# Side-chain swaps in a minibinder against Listeria chorismate mutase

The starting design was a 63-residue minibinder with three helices, resting against a largely helical surface of chorismate mutase from Listeria.

Target sequence: METIKEYRKLINEIDFKLIRNIKARNLIVQSIGKIKSDKKINIMQEDRISELMNERKEIARKMQIDQEFIEDIFKLIVSQSCRLEEDIFKAEVNNK

Starting binder: SIEEQIADVKLAIAHLEELLQGPEEPKKMFSMYLNGDGPDEDIQAVIDSLQEKLAALQEELAQ

Modelled complex:
Amino acid sequence: METIKEYRKLINEIDFKLIRNIKARNLIVQSIGKIKSDKKINIMQEDRISELMNERKEIARKMQIDQEFIEDIFKLIVSQSCRLEEDIFKAEVNNK
Amino acid sequence: SIEEQIADVKLAIAHLEELLQGPEEPKKMFSMYLNGDGPDEDIQAVIDSLQEKLAALQEELAQ
Repeated sequence: METIKEYRKLINEIDFKLIRNIKARNLIVQSIGKIKSDKKINIMQEDRISELMNERKEIARKMQIDQEFIEDIFKLIVSQSCRLEEDIFKAEVNNK
Repeated sequence: SIEEQIADVKLAIAHLEELLQGPEEPKKMFSMYLNGDGPDEDIQAVIDSLQEKLAALQEELAQ
């Protein structure tokens, strides 16, 4: 027996998992930033960002999710990732 | 809290360990972030970095 209240609870659980996965992604990005700083590799270039965007859009297409919607989401996520990497680079330079 | 940070780092490591044991194409996509010597080595480098963070958090919690 399913009610609207039960559907809202399920959506809340899904949203929590989305946020937790964004946090896990951010931790991975920060570790990548530290590795790039140690190896003196530049923060991700625009052509690599475009490749990643196209791959996310293709995944969305295959899953029958609106590609423009997914592109908009990952633009925000990648923008935050770039800032996280920049913060790591600044911290590593200041600690050297 | 430190406990929450530990749980978050463990989740990140679990995702990477699952990726490492999985198909080659997703591993190659991950490796694009580092341009290293290969997908498995790039993934393991990030795992090792997160394991160091985890150990530091666990030591802090024990104090």

On the binder's first helix, Asp8 formed a salt bridge with target Arg20, His15 hydrogen-bonded to target Asn21, and Leu11, Ala12 and Leu16 lay across target Ala24 and Ile28. The second helix brought Phe30 and Tyr33 against target Ile32. From the third, Val46 touched target Ile35, and Leu50 met target Leu27 and Ser31.

All structures and binding outcomes here were computed, not measured. Each candidate was built on and compared with the reference, meaning the best design up to that point.

## L11W and Y33M

Together, L11W and Y33M were predicted to be damaging. Trp11 kept leucine's contact with target Arg20 but lost Ala24, while Met33 no longer reached target Leu52. The salt bridge from binder Asp8 also disappeared. The bulky indole may have disturbed that neighbouring pair, but neither swap was isolated.

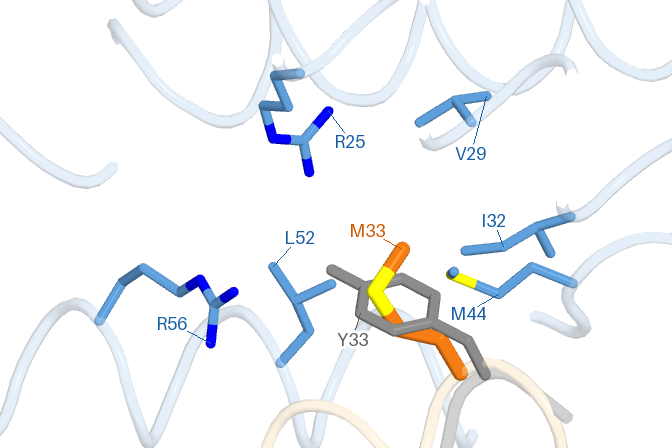
Y33M near target Ile32, Met44 and Leu52, with the old side chain in gray, the new one in orange and target residues in blue. Dashes in these pictures mark polar contacts in a single prediction; the text goes by what most predictions agree on, which may be fewer bonds.

## L50Q

With L50Q, the modelled interaction got much weaker. Leucine had rested on target Leu27 and Ser31, whereas the glutamine candidate could not be placed reliably. A polar amide was probably a poor substitute in this hydrophobic contact.

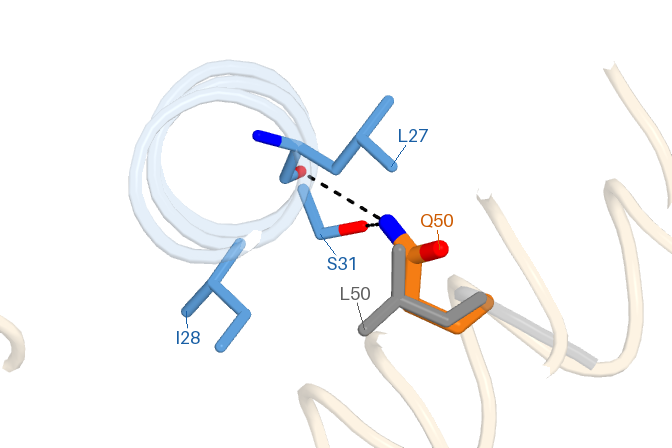
L50Q beside target Leu27, Ile28 and Ser31.

## L50W

L50W was far inferior by the score, again with no dependable binding pose. Tryptophan is hydrophobic but much larger than leucine, which suggested that the spot by target Leu27 and Ser31 was selective for shape too.

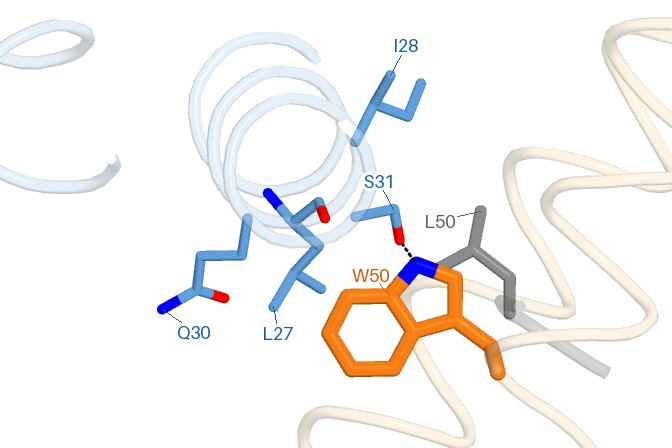
L50W with target Leu27, Ile28, Gln30 and Ser31.

## L11A, F30L and V46A

Combining L11A, F30L and V46A was predicted to be severely damaging, and the pose became uncertain. The original side chains had covered target Arg20, Ala24, Ile28, Ile32 and Ile35. Shrinking all three likely removed too much packing, though their individual costs were unknown.

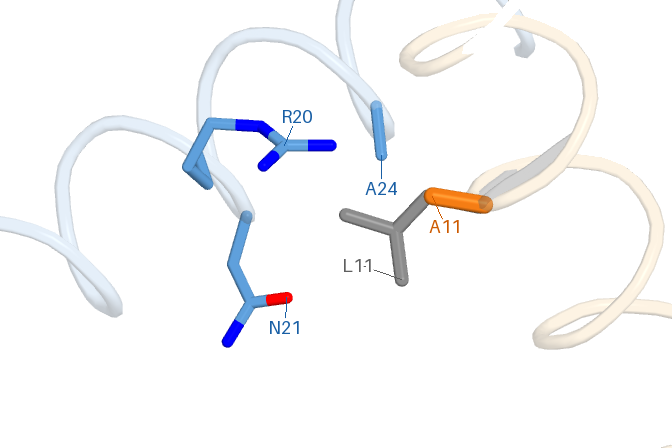
L11A, overlaid on the reference pose, near target Arg20, Asn21 and Ala24.

## Y33Q

Y33Q strengthened the modelled interaction and became the reference. Tyrosine had lain against target Ile32, Met44 and Leu52, with a backbone hydrogen bond to Lys36. Glutamine gave up Met44 and Leu52 but kept Ile32, and it both packed against and hydrogen-bonded to Lys36. A slim, flexible amide may have suited this boundary between hydrophobic and charged residues better than a ring.

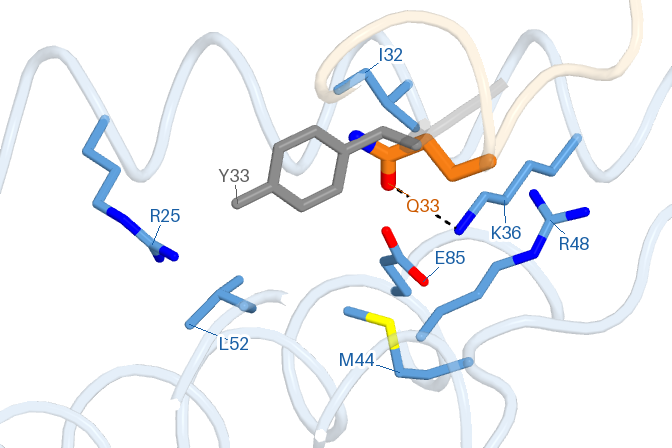
Y33Q among target Ile32, Lys36, Met44, Arg48 and Leu52.

## A12W, F30M and L50Y

The candidate carrying A12W, F30M and L50Y was far inferior by the score and had no trustworthy pose. Large rings replaced two residues that sat against the target helix bearing Ala24 and Leu27, while the ring over target Ile28 and Ile32 was removed. Crowding was plausible, but no single swap could be blamed.

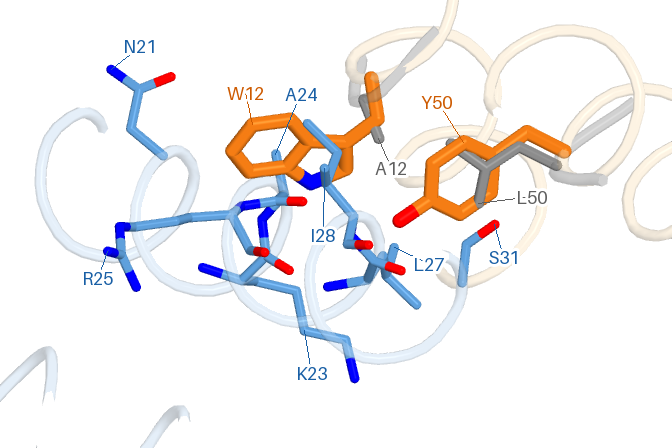
A12W and L50Y, overlaid on the reference pose, near target Ala24, Leu27, Ile28 and Ser31.

## V9F and S49D

V9F with S49D was predicted to be advantageous, and both were carried forward. Valine had only grazed target Leu27, and phenylalanine now packed against it. Likewise, Asp49 turned serine's marginal contact with target Ser31 into a hydrogen bond. Each new side chain suited its partner chemically, so either or both may have helped.

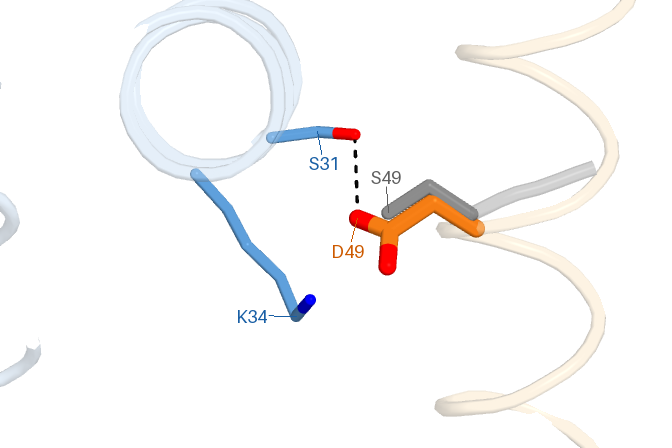
S49D next to target Ser31 and Lys34.

## L34F

L34F was predicted to be tolerated, leaving the reference unchanged. In this binder loop, leucine had touched target Ile35 and made a backbone hydrogen bond to Lys39. Phenylalanine added target Ile32 and Ile41 but lost that bond, perhaps an even trade.

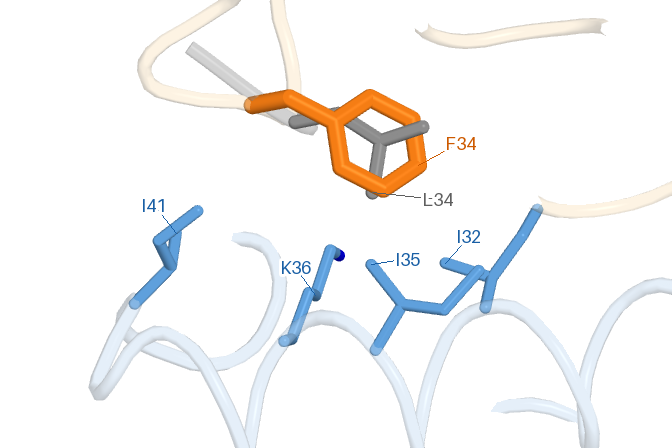
L34F with target Ile32, Ile35, Lys36 and Ile41.

## A7E and M29F

The modelled interaction hardly changed with A7E and M29F, so neither was kept. Glu7, like alanine, only brushed target Arg20. Phe29 extended methionine's contact with target Glu51 to Arg48 and Leu52 and made a backbone hydrogen bond to Arg48, without evident benefit.

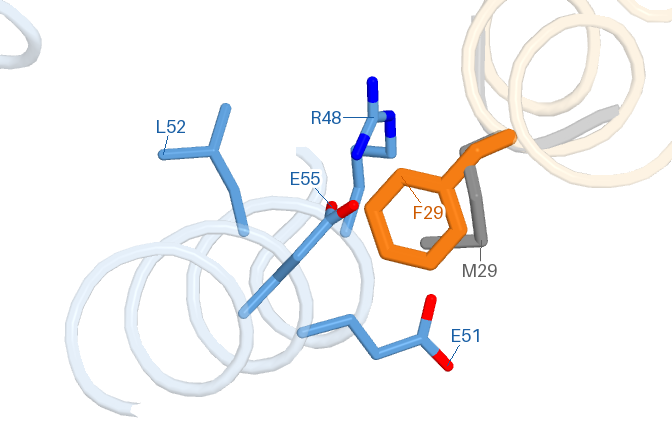
M29F facing target Arg48, Glu51, Leu52 and Glu55.

## L16F

L16F made the modelled interaction much weaker. Phenylalanine touched target Ile28 just as leucine had, but binder Phe30 lost its hold on that residue. The new ring may have displaced Phe30, and contacts gained elsewhere, including a salt bridge from binder Asp42 to target Lys39, did not compensate.

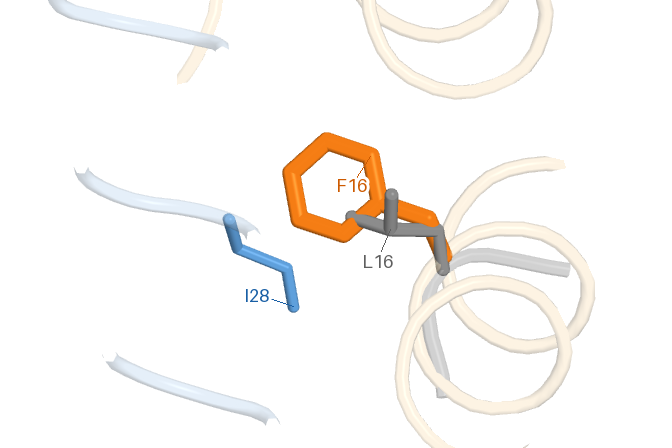
L16F against target Ile28.

## A12E

A12E was predicted to be highly damaging, and no reliable pose emerged. Alanine's methyl group had nestled among target Ala24, Leu27 and Ile28. That hydrophobic pocket probably offered glutamate neither room nor a partner for its charge.

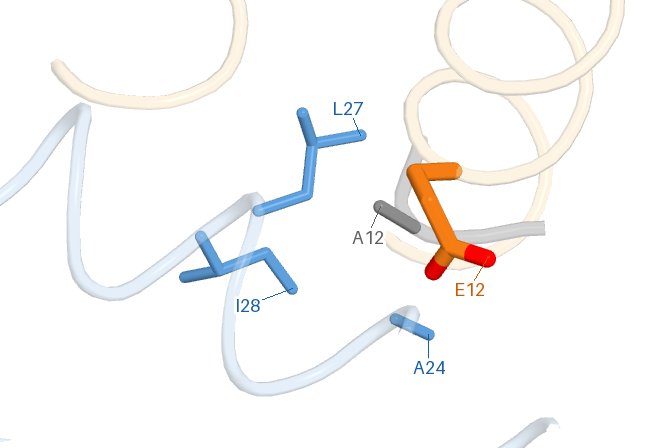
A12E amid target Ala24, Leu27 and Ile28.

## V46M and K53S

By the score, V46M with K53S was far inferior. Met46 contacted target Ile32 instead of valine's partner Ile35, and binder Phe30 and Gln33 both lost Ile32. Gln33 also lost its hydrogen bond to target Lys36. Position 53 stayed marginal, so intrusion by methionine was the likelier, though unproven, cause.

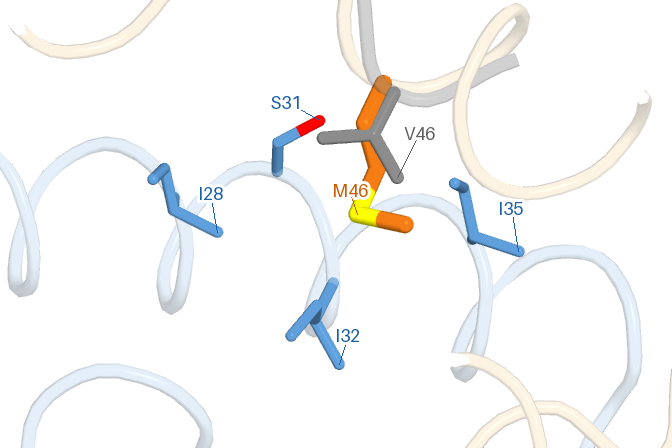
V46M near target Ile28, Ser31, Ile32 and Ile35.

## M29F

On its own, M29F was about level by the score and was not adopted. The ring retained target Glu51 and added Arg48, along with a backbone hydrogen bond to that arginine. The extra contacts again brought no clear gain.

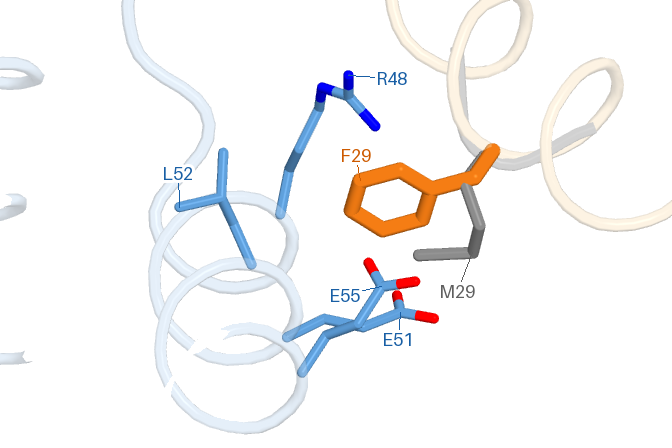
M29F alongside target Arg48, Glu51, Leu52 and Glu55.

## M32N

M32N left the modelled interaction about the same. Methionine had leaned on target Arg48, which asparagine scarcely reached, so that packing apparently contributed little.

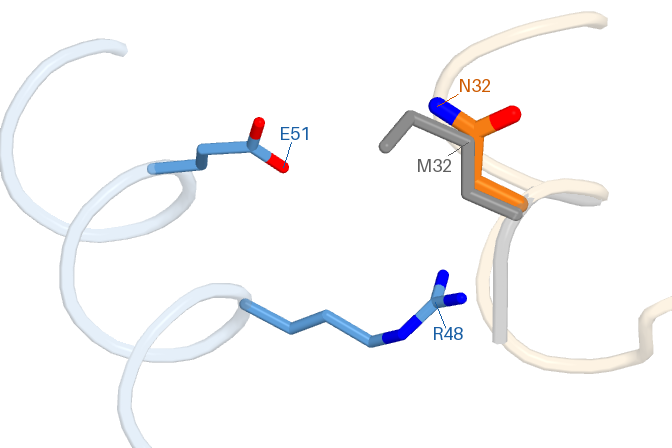
M32N by target Arg48 and Glu51.

## M32W

M32W was predicted to be tolerated, and the reference stood. Tryptophan lay against target Arg48 as methionine had. Accepting both a small amide and a large ring suggested an open position at the interface edge.

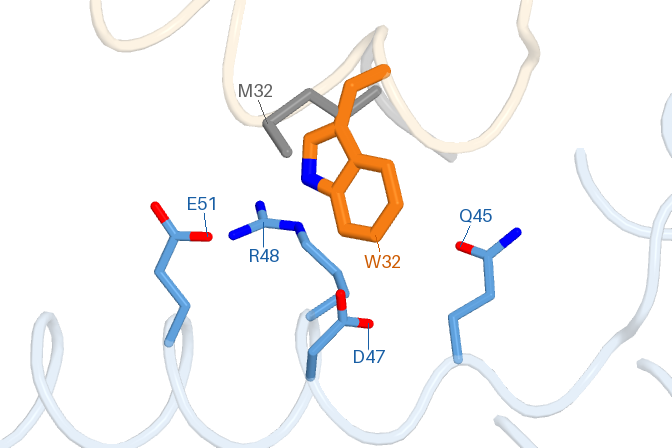
M32W near target Gln45, Asp47, Arg48 and Glu51.

## M29F, M32S and A45E

The combination of M29F, M32S and A45E was superior by the score and became the reference. Phe29 packed on target Arg48, Glu51 and Leu52, with its backbone hydrogen bond to Arg48. Ser32 replaced methionine's packing on that arginine with a hydrogen bond. Where alanine had only skimmed target Ile35, Glu45 lay against it and formed a salt bridge with target Lys39. Since M29F alone had been neutral, the gain presumably needed at least one of the polar swaps.

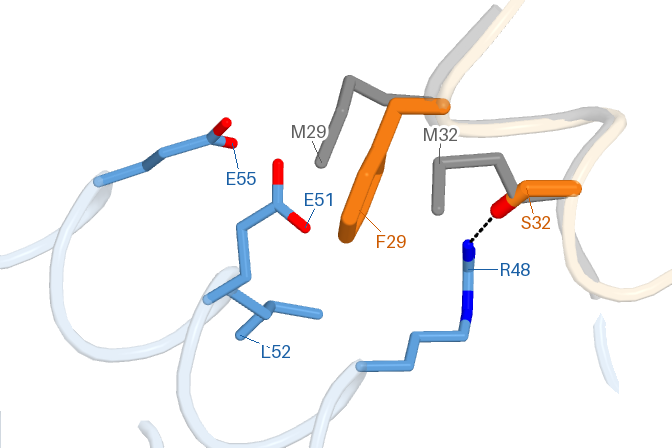
M29F and M32S around target Arg48, Glu51, Leu52 and Glu55.

## Q33Y

Restoring tyrosine through Q33Y weakened the modelled interaction. Glutamine had engaged target Ile32, Lys36 and Arg48, but the ring made only glancing contacts. Binder Phe29 also lost Arg48, while Ser32 now bonded to it through backbone instead. This supported the earlier preference for glutamine.

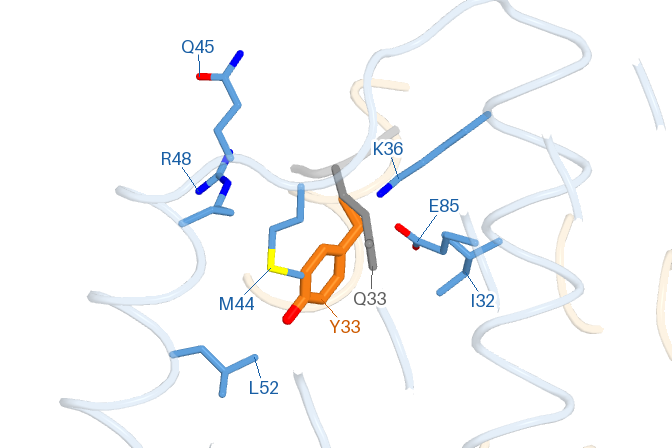
Q33Y among target Ile32, Lys36, Arg48 and Leu52.

## F29S and G36Y

F29S plus G36Y was inferior by the score. Ser29 hydrogen-bonded to target Glu55 but gave up all of the ring's contacts. Tyr36 reached target Ile35 and Ile41, which glycine had not, yet binder Ser32 and Gln33 lost their hydrogen bonds to the target. Either removing the ring or replacing a flexible loop glycine could have unsettled this region.

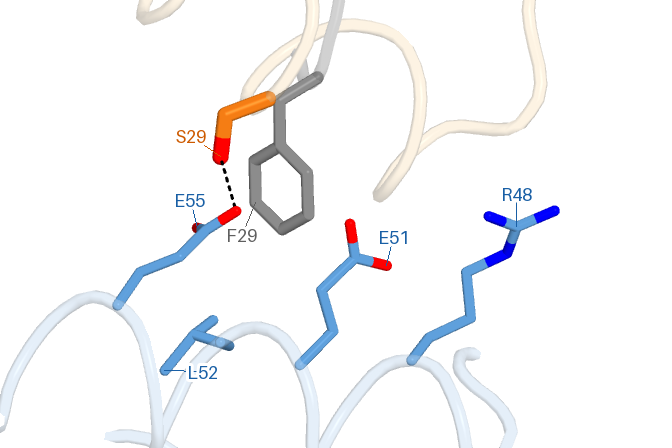
F29S near target Arg48, Glu51, Leu52 and Glu55.

## D42Q, V46L and L50V

D42Q, V46L and L50V together were predicted to be very damaging. Position 42 had no steady target contact before or after. Leu46 spread from target Ile35 onto Ser31 and Ile32, while Val50 lost Leu27 and hardly reached Ser31. Binder Phe30 lost target Ile32, as it had in the V46M candidate, hinting at crowding from position 46, although shortening Leu50 could also have been responsible.

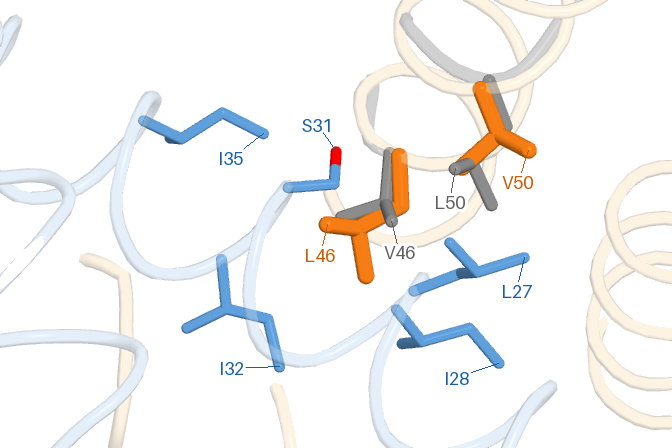
V46L and L50V along target Leu27, Ile28, Ser31, Ile32 and Ile35.

## The final design

The best design overall carried V9F, M29F, M32S, Y33Q, A45E and S49D. It was far superior to the start by the score, and its interface was predicted with confidence.

Final binder: SIEEQIADFKLAIAHLEELLQGPEEPKKFFSSQLNGDGPDEDIQEVIDDLQEKLAALQEELAQ

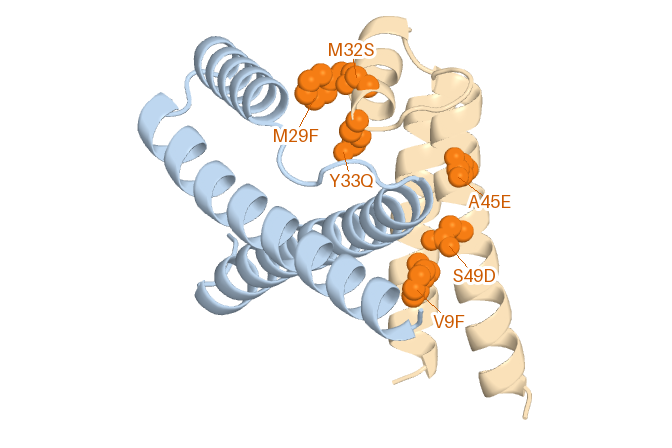
The final complex, with the target in pale blue, the binder in pale orange and side chains that differ from the start as orange spheres.

## What this target wants from a binder

The predictions favored a closely fitted hydrophobic centre over target Ala24, Leu27, Ile28, Ile32 and Ile35. On the binder, that meant small Ala12 and leucines at 16 and 50. Leu11, Phe30 and Val46 also looked worth keeping, though they were changed only in combinations. Phe9 extended this patch as part of a favorable pair.

Around that centre, the predictions favored polar partners: Gln33 for target Lys36 and, with less separable evidence, Asp49 for Ser31, Glu45 for Lys39, and Ser32 with Phe29 for Arg48. Binder Asp8 and His15 retained their bonds to target Arg20 and Asn21 but were never varied. Binder positions 29, 32 and 34 accepted some substitution.

The predictions argued against glutamate at binder position 12, polar or oversized residues at 50, aromatic rings at 16 or 33, and probably longer side chains at 46. Added contacts were no guarantee of stronger predicted binding, particularly when they came at the expense of binder Phe30's packing.